Designing a nanobody against an SKP1 component protein

An arginine projects from a strand of the target, offering a binder both a positive charge and a long side chain to lean on. Nearby lie exposed leucines on a helix, a lysine and a loop carrying a glutamate. This surface belongs to an SKP1 component POZ domain-containing protein from the melanogaster group of flies, and our binder is a nanobody of 124 residues. However believable they look, all structures and binding effects here are computed, not measured.

The target sequence: MVRFETRDGRTISVNLALLEKSLVIREMCRVGQVPEDEDFVLPLHGIHSNVLLKILLWAEYHEKHEEPAWVDSKDPLPAEEIELQISDWDKEFLRVEIDSICKIMEGCNYLDIPWLYKLCAQKLVFLSSREPETQFSGYVEKIPRFQDHFIEQIQKE

The starting nanobody: DVQLVESGGGLVQPGGSLRLSCAYSGSTFSINYMDWYRQAPGKERELVAGIIVFRVLEADSTNYADSVKGRFTISRDSAKNTVYLQMNSLKPEDTAVYYCNADVETYYGNIDYWGQGTQVTVSS

In silico complex, binder last:
């Protein structure tokens, strides 16, 4: 169990097994950066408690699932091929408005969770065919690597 | 939609105890956390205690304002759809209207719902 303090000042106790998909948290554990606990609180001031809870819900569902090969692939795949590998649960998890998807994506960038990050990016690519681009302009600048993923998906279509 | 109804307020002597209840109903599995706030006359509303009831967490996570730590305890009974605030060792500065708040996840993001408030008066 590790205690995190989120941007909104809440302290949340989390079983670290739920954050196995976070490369940042895994690295901290591997190099001994997570002290034995008592009163230690790890600051996560880049993420709001609401966003962390959404990420933890996703992480619980996938606790025993392996990251699909397309997530780590250097070769871009067509969006429709990736879509066939996205579970119905993930599609329902991301059935929220664009602003919420972007907040989850920002949290995944902060925690370095490539699978969920790319699920969010894939959803934004899908929505870009149905929404005016002006809704994306501010998010593109705030979400590192989103431009690369977006260009890759467009080039495959 | 979430509906919140507070109860349990009243007049109590310094050093006494009260237990506030917040009954919630509606789309309750969408609730991420519930808080108690208080507002004294002429002051801003302030967070008193919060409880994260998200099922993924192995235990409920609780948070308290420094002014109430060790005296107040937040808890929940999911079978009764109720959150409690046990207030012990009450002081005159605890006098306020206490509000229950629920943070609910929706398609449009997170929305806060509020109860009507219950008065707590601590006087000698």
């Amino acid at each position: 169990m590790v205690r995190f303090e989120t941007r909104d000042g809440r302290t949340i106790s989390v079983n670290l097994a739920l954050l196995e998909k976070s490369l940042v948290i895994r690295e901290m554990c591997r190099v001994g950066q997570v002290p034995e606990d008592e009163d230690f609180v790890l600051p996560l001031h880049g993420i709001h408690s609401n966003v962390l809870l959404k990420i933890l819900l996703w992480a619980e569902y996938h606790e025993k699932h392996e990251e699909p090969a397309w997530v780590d692939s250097k070769d871009p795949l067509p969006a429709e091929e990736i879509e066939l590998q996205i579970s119905d649960w993930d599609k329902e998890f991301l059935r929220v408005e664009i602003d919420s998807i972007c907040k989850i994506m920002e949290g995944c960038n902060y925690l370095d969770i490539p699978w969920l990050y790319k699920l969010c990016a894939q959803k934004l690519v899908f929505l870009s065919s149905r929404e005016p681009e002006t809704q994306f302009s501010g998010y593109v600048e705030k979400i590192p690597r989103f431009q690369d993923h977006f260009i890759e998906q467009i080039q495959k279509e | 939609d979430v509906q919140l109804v507070e109860s349990g307020g009243g007049l109590v002597q310094p050093g006494g105890s009260l237990r506030l209840s917040c009954a919630y109903s509606g789309s309750t599995f969408s609730i991420n956390y519930m808080d108690w706030y208080r507002q004294a006359p002429g002051k801003e509303r302030e967070l008193v205690a919060g409880i994260i009831v998200f099922r993924v967490l192995e235990a409920d996570s609780t948070n308290y304002a420094d002014s109430v730590k060790g005296r107040f305890t937040i808890s929940r009974d999911s079978a009764k759809n109720t959150v409690y605030l046990q207030m012990n060792s009450l002081k005159p500065e605890d006098t306020a209207v206490y509000y229950c708040n629920a943070d609910v996840e929706t398609y449009y993001g997170n929305i806060d719902y509020w109860g009507q408030g219950t008065q707590v008066t601590v006087s000698s």

Numbering is sequential along each chain, without an antibody scheme. That arginine, target Arg10, meets binder Tyr33 and forms a salt bridge with binder Asp35, both in CDR1. CDR2 covers the hydrophobic patch around target Ile12 and Leu53, while CDR3 reaches target Asn50, Lys54 and Glu97. We compare each mutant with the parent, meaning the best design so far.

We begin in CDR3, where binder Asp103 hydrogen-bonds to target Asn50. Would you expect D103N to make a better or a worse binder?

Result: A better binder, by prediction, and our new parent. Asn103 only grazes target Asn50, so the contacts do not explain the gain. Perhaps a neutral amide costs less to shield from water than a carboxylate does.

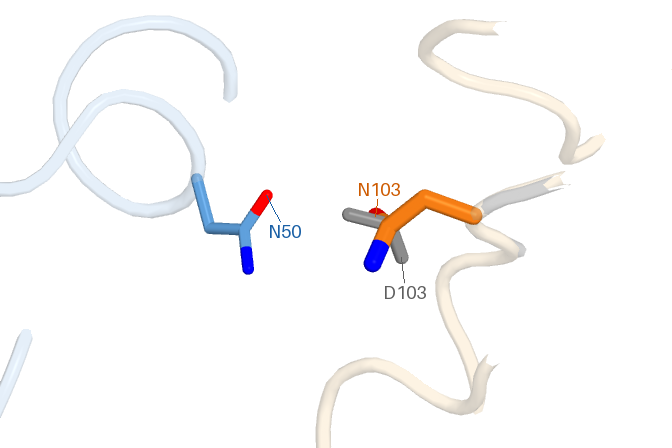
D103N beside target Asn50, the old binder overlaid on the new pose, with the old side chain gray, the new one orange and target residues blue. Only one of the repeated predictions is pictured each time, with dashes for its possible hydrogen bonds; the discussion ignores those that don't recur across predictions.

Binder Ile52, in CDR2, rests against target Arg10, Ile12 and Leu53. We need a binder at least as good as the parent. Does I52L clear that bar?

Result: Yes, it is predicted to match the parent, but a tie leaves the parent in place. Leucine keeps the same partners, although binder Glu58 loses hold of target Asn15. Either branching pattern seems to fit this hydrophobic spot.

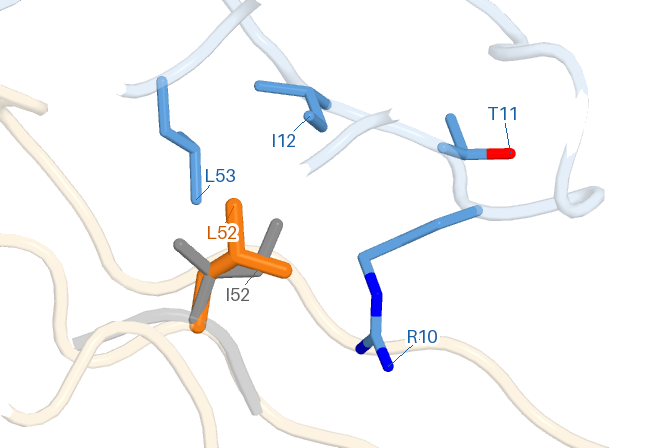
I52L among target Arg10, Thr11, Ile12 and Leu53.

Further along CDR2, binder Leu57 leans on target Ile12. Does binding survive L57R intact?

Result: No, predicted binding weakens greatly. The mutant cannot be placed reliably on the target, so we have no new contacts to read. A likely cause is the cost of pushing a long, charged side chain into hydrophobic surroundings.

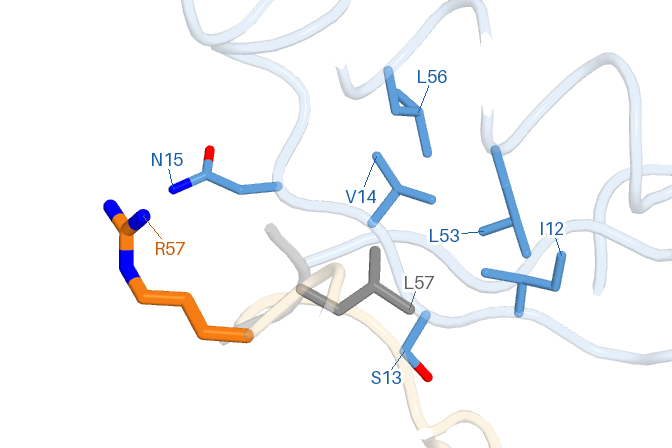
L57R overlaid on the parent's pose, near target Ile12, Val14, Leu53 and Leu56.

Binder Tyr108, in CDR3, lies against target Glu97. Is the Y108R mutant a poorer binder than the parent?

Result: No, it is modelled as equivalent, and the parent stays. Arginine touches target Glu97 without forming a salt bridge. Elsewhere, binder Arg55 reaches target Ile154 and Glu157, while binder Tyr107 leaves target Arg95 and Val96. Bringing opposite charges together does not guarantee a gain.

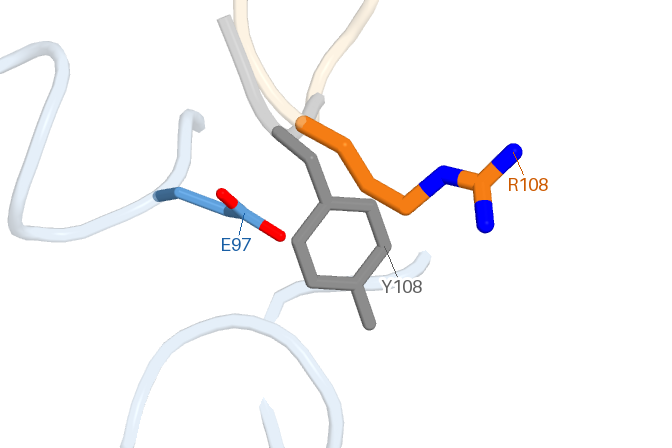
Y108R beside target Glu97, with the old binder overlaid on the new pose.

Now take V56M with Y107I. Binder Val56, in CDR2, nestles among target Leu18, Leu56, Leu57 and Glu60. Binder Tyr107, in CDR3, covers target Arg95, Val96 and Glu97, and its backbone hydrogen-bonds to that of Glu97. Can you tell whether the pair improves or worsens binding?

Result: It worsens computed binding, and neither mutation is kept. Met56 retains valine's neighbours, while Ile107 keeps only the backbone bond, and binder Glu58 parts from target Asn15. Methionine's extra length and flexibility may be costly, or isoleucine may suit the loop poorly; we cannot separate the two.

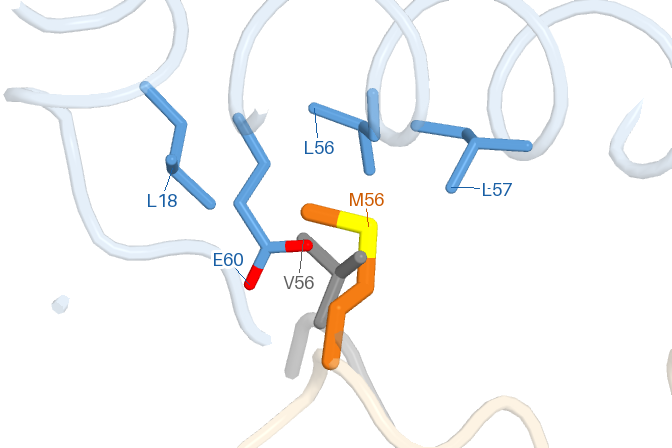
V56M among target Leu18, Leu56, Leu57 and Glu60.

Binder Glu105, in CDR3, touches target Lys54, though the salt bridge they share in the starting design is absent in this parent. How would you rate E105D?

Result: Beneficial to predicted binding, and it joins the parent. Asp105 both touches the lysine and forms a salt bridge with it. The shorter side chain plausibly holds the same charge in a better position.

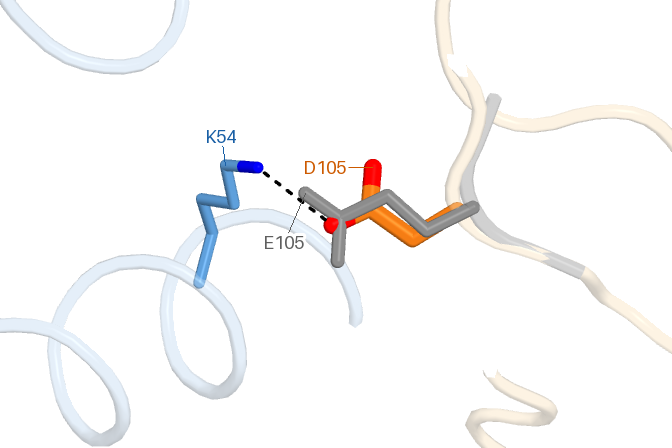
E105D beside target Lys54.

Return to binder Leu57, still resting on target Ile12. Does L57V give us a better or a worse binder?

Result: Neither; predicted binding stays comparable, and we keep leucine. Valine contacts target Ile12 and Leu53, while binder Tyr108 slips off target Glu97. Set beside the arginine mutant, this suggests that hydrophobic character matters more here than exact shape.

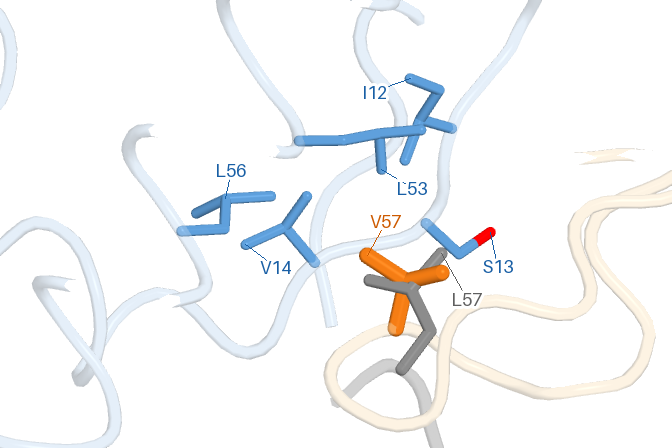
L57V near target Ile12, Ser13, Val14, Leu53 and Leu56.

Binder Asp105 holds its salt bridge to target Lys54. Does the D105Q mutant come up to the parent's standard?

Result: No, its predicted binding falls short. Glutamine hydrogen-bonds to the lysine, but a neutral amide probably cannot replace the attraction between opposite charges. Aspartate stays.

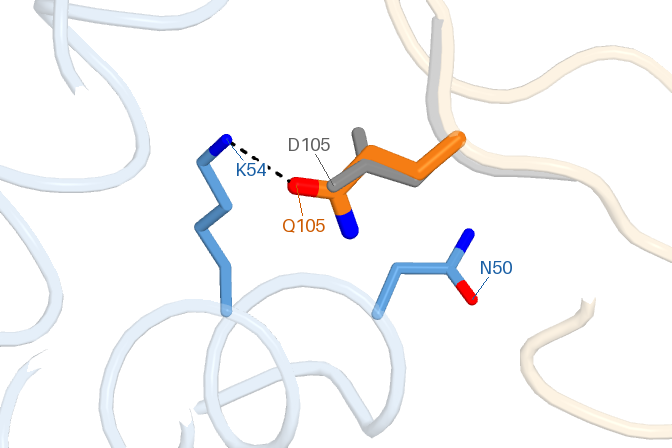
D105Q near target Asn50 and Lys54.

Binder Tyr107 still lies along target Arg95, Val96 and Glu97, with its backbone bonded to Glu97. Does binding come through Y107N intact?

Result: Yes, intact in the prediction, and the parent is unchanged. Asparagine gives up the ring's packing but preserves the backbone hydrogen bond. We can infer that the ring contributes little on balance.

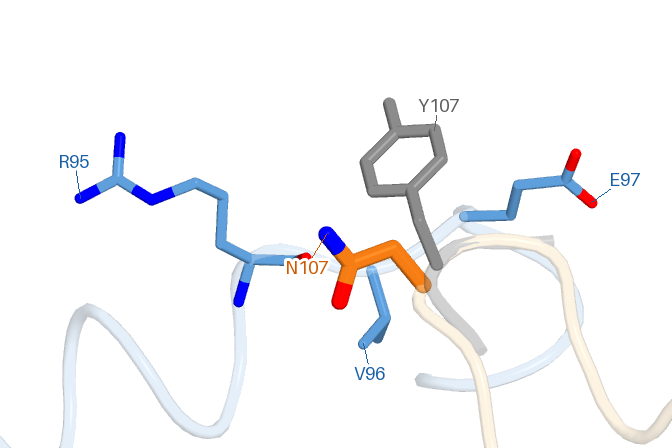
Y107N alongside target Arg95, Val96 and Glu97.

Binder Arg55, in CDR2, pairs with target Glu60 in the starting design but has no consistent partner in this parent. Is the R55L mutant a poorer binder?

Result: No, it is expected to bind about as well, and arginine remains. Leucine finds no lasting contact either. Binder Val56, Leu57 and Tyr108 lose touch with target Leu56, Ile12 and Glu97, respectively, at no evident cost.

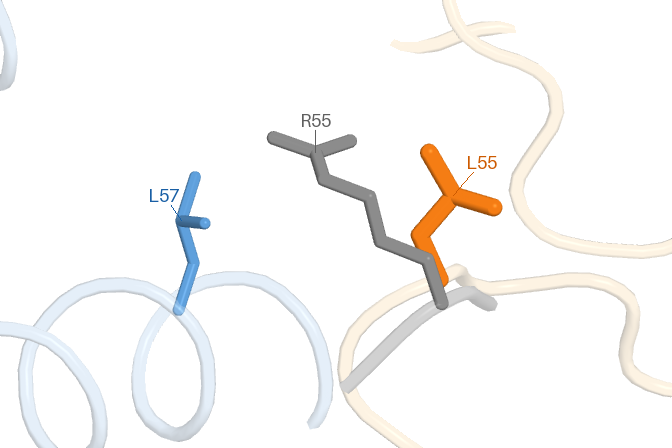
R55L near target Leu57.

Consider Y107R together with N110W, both in CDR3. Binder Tyr107 lies on the target loop from Arg95 to Glu97, and binder Asn110 touches target Asn50. Does this combination improve or worsen binding?

Result: It improves predicted binding, and both mutations enter the parent. Arg107 keeps just the backbone bond to target Glu97. Trp110 hydrogen-bonds to the backbone of target Asn50 and spreads over that residue and target Val51, Lys54, Ser100 and Lys103. A broad indole ring can bury much more helical surface than asparagine, which is a tempting explanation, but neither mutation is tested alone, so the credit belongs to the pair.

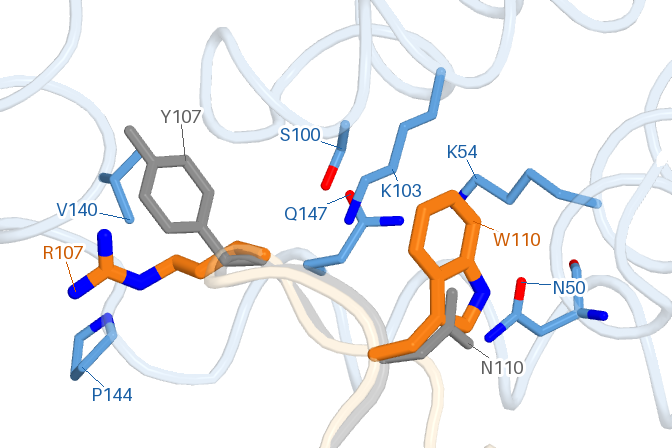
Y107R and N110W, the old binder overlaid on the new pose, with target residues including Asn50, Lys54, Ser100 and Lys103.

Over in CDR1, binder Phe29 makes no sustained contact with the target. How do you rate F29N?

Result: Most likely neutral for binding, the prediction says, and it is not adopted. Asparagine also finds no partner, so this position appears to lie outside the working interface.

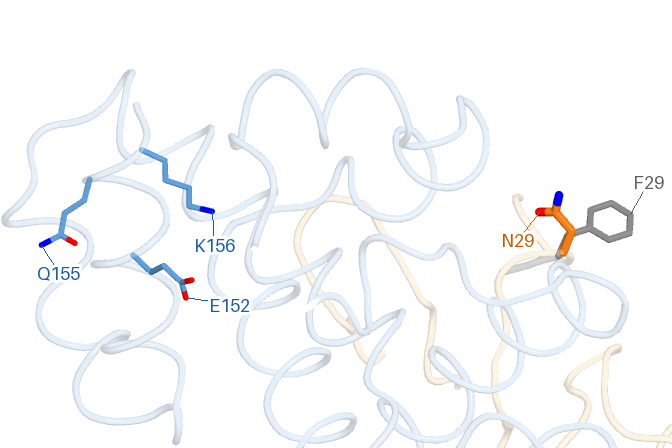
F29N with target Glu152, Gln155 and Lys156.

Binder Ser27, in the same loop, likewise has no regular target partner. Would you judge the S27N mutant a better or a worse binder?

Result: Neither; its computed binding is comparable, and serine stays. The larger polar side chain still does not engage the target, which presumably explains the tie.

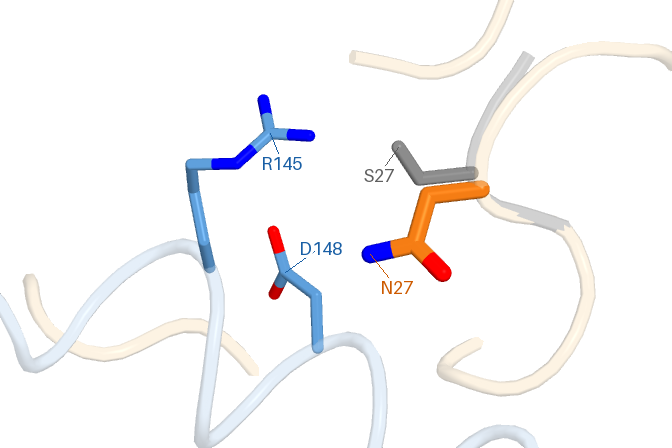
S27N with target Arg145 and Asp148.

Binder Asn32, also in CDR1, sits against target Leu53. If we require binding at least as good as the parent's, does N32S qualify?

Result: Yes, it is predicted to equal the parent, without replacing it. Serine only brushes target Asn50 and Leu53. Binder Tyr33 gains contact with target His48, and binder Asn103 a hydrogen bond to target Asn50. Meanwhile binder Ile52 leaves target Arg10, and binder Trp110 loses its hydrogen bond. These small shifts may cancel.

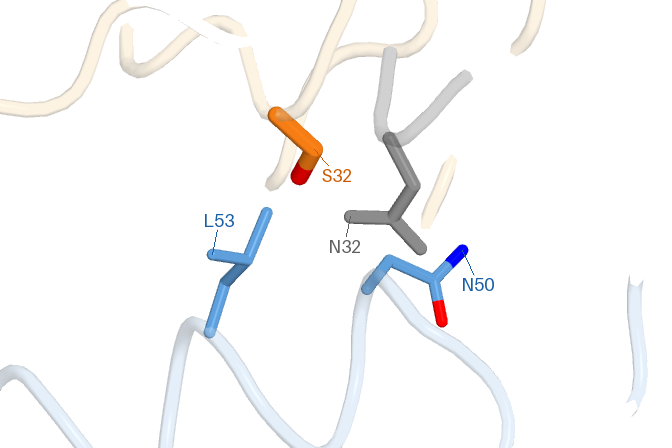
N32S beside target Asn50 and Leu53.

In CDR2, binder Ile52 contacts target Arg10, Ile12 and Leu53, and binder Leu57 shares that Ile12. Does binding survive I52R combined with L57I?

Result: No, modelled binding deteriorates sharply, and no dependable arrangement of the complex emerges. Arg52 would bring a positive charge onto a hydrophobic patch beside target Arg10. That makes it the natural suspect, although this mutant cannot clear Ile57.

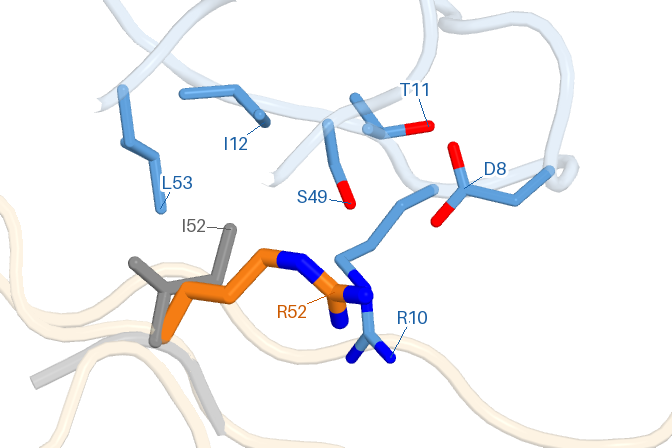
I52R overlaid on the parent's pose, near target Asp8, Arg10, Ile12 and Leu53.

In the present parent, binder Tyr108 hardly reaches target Glu97. Is the Y108N mutant a poorer binder?

Result: No, an equivalent one by prediction, so tyrosine stays. Asparagine's contact is just as faint, and binder Leu57 drifts from target Ile12. With arginine also tolerated earlier, the side chain at 108 seems to matter little.

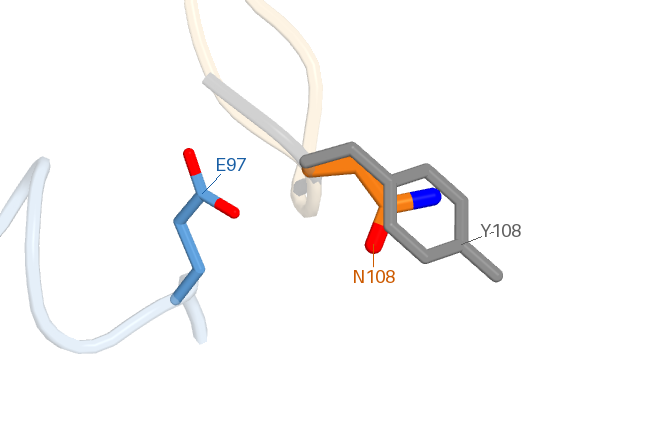
Y108N beside target Glu97.

Its CDR3 neighbour, binder Gly109, skims target Glu97 and Ser100. Can you say whether G109E improves or worsens binding?

Result: It worsens predicted binding, and we keep glycine. The new carboxylate lands close to that of target Glu97. The backbone bond to Glu97 passes from binder Arg107 to Tyr108, which now touches target Val96. Binder Trp110 loses its hydrogen bond, and binder Glu58 meets target Met1. Charge repulsion probably shifts the loop, and losing glycine's flexibility may contribute.

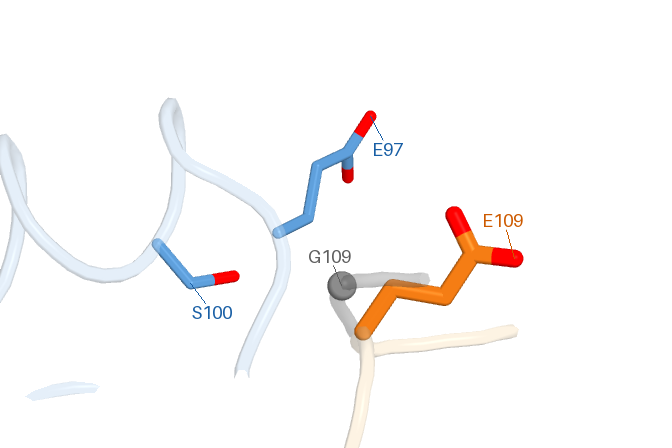
G109E near target Glu97 and Ser100.

Binder Leu57 rests on target Ile12, and binder Asp105 forms its salt bridge with target Lys54. How would you rate L57Y together with D105Y?

Result: Very harmful to predicted binding, so the parent stands. Tyr57 contacts target Val14, Leu53 and Leu56 instead of Ile12. Tyr105 lies against target Lys54 and Val96 with no salt bridge, and binder Glu58 loses its hydrogen bond to target Asn15. The missing charge recalls D105Q, and a bulky ring may disturb CDR2, but we cannot apportion the loss.

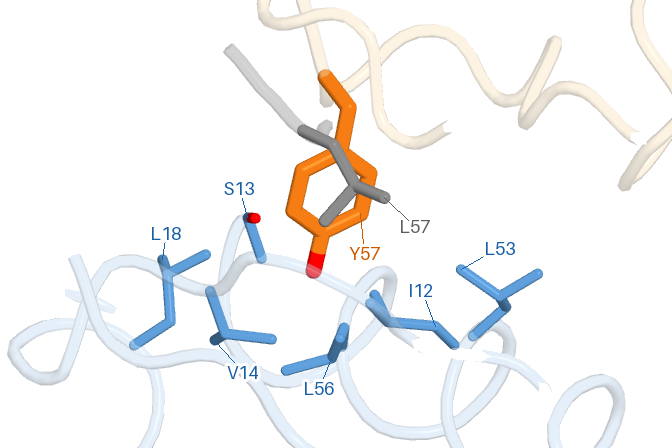
L57Y among target Ile12, Val14, Leu18, Leu53 and Leu56.

The best design therefore carries D103N, E105D, Y107R and N110W. It is predicted to bind far better than the starting nanobody, with a confidently modelled interface.

Its sequence: DVQLVESGGGLVQPGGSLRLSCAYSGSTFSINYMDWYRQAPGKERELVAGIIVFRVLEADSTNYADSVKGRFTISRDSAKNTVYLQMNSLKPEDTAVYYCNANVDTRYGWIDYWGQGTQVTVSS

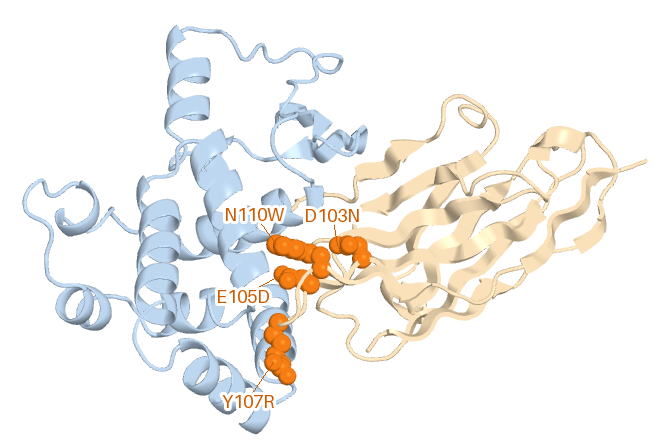
The whole final complex, with the target pale blue, the binder pale orange and side chains that differ from the start as orange spheres.

What, then, does this target want from a binder? Over the patch formed by target Ile12, Leu53, Leu56 and Leu57, the predictions favor a hydrophobic CDR2: isoleucine or leucine at binder position 52, leucine or valine at 57, and the retained Phe54 and Val56. Binder Tyr33 and Asp35 hold target Arg10, while framework Ser61 and Asn63 hydrogen-bond to the backbone of the target strand, though no mutant tests these residues.

In CDR3, the predictions favor neutral asparagine at 103, aspartate at 105 facing target Lys54, glycine at 109, and arginine at 107 together with tryptophan at 110. Position 107 seems to work mainly through its backbone, while the tryptophan lies across the target's helices. Binder positions 27, 29, 32, 55 and 108 tolerate the substitutions tried, without gain. The predictions argue against arginine on the hydrophobic patch, removing the negative charge at 105, and placing an acid at 109 beside target Glu97. Larger side chains at binder 56 and 57 also deserve caution, although methionine and tyrosine there are seen only in double mutants.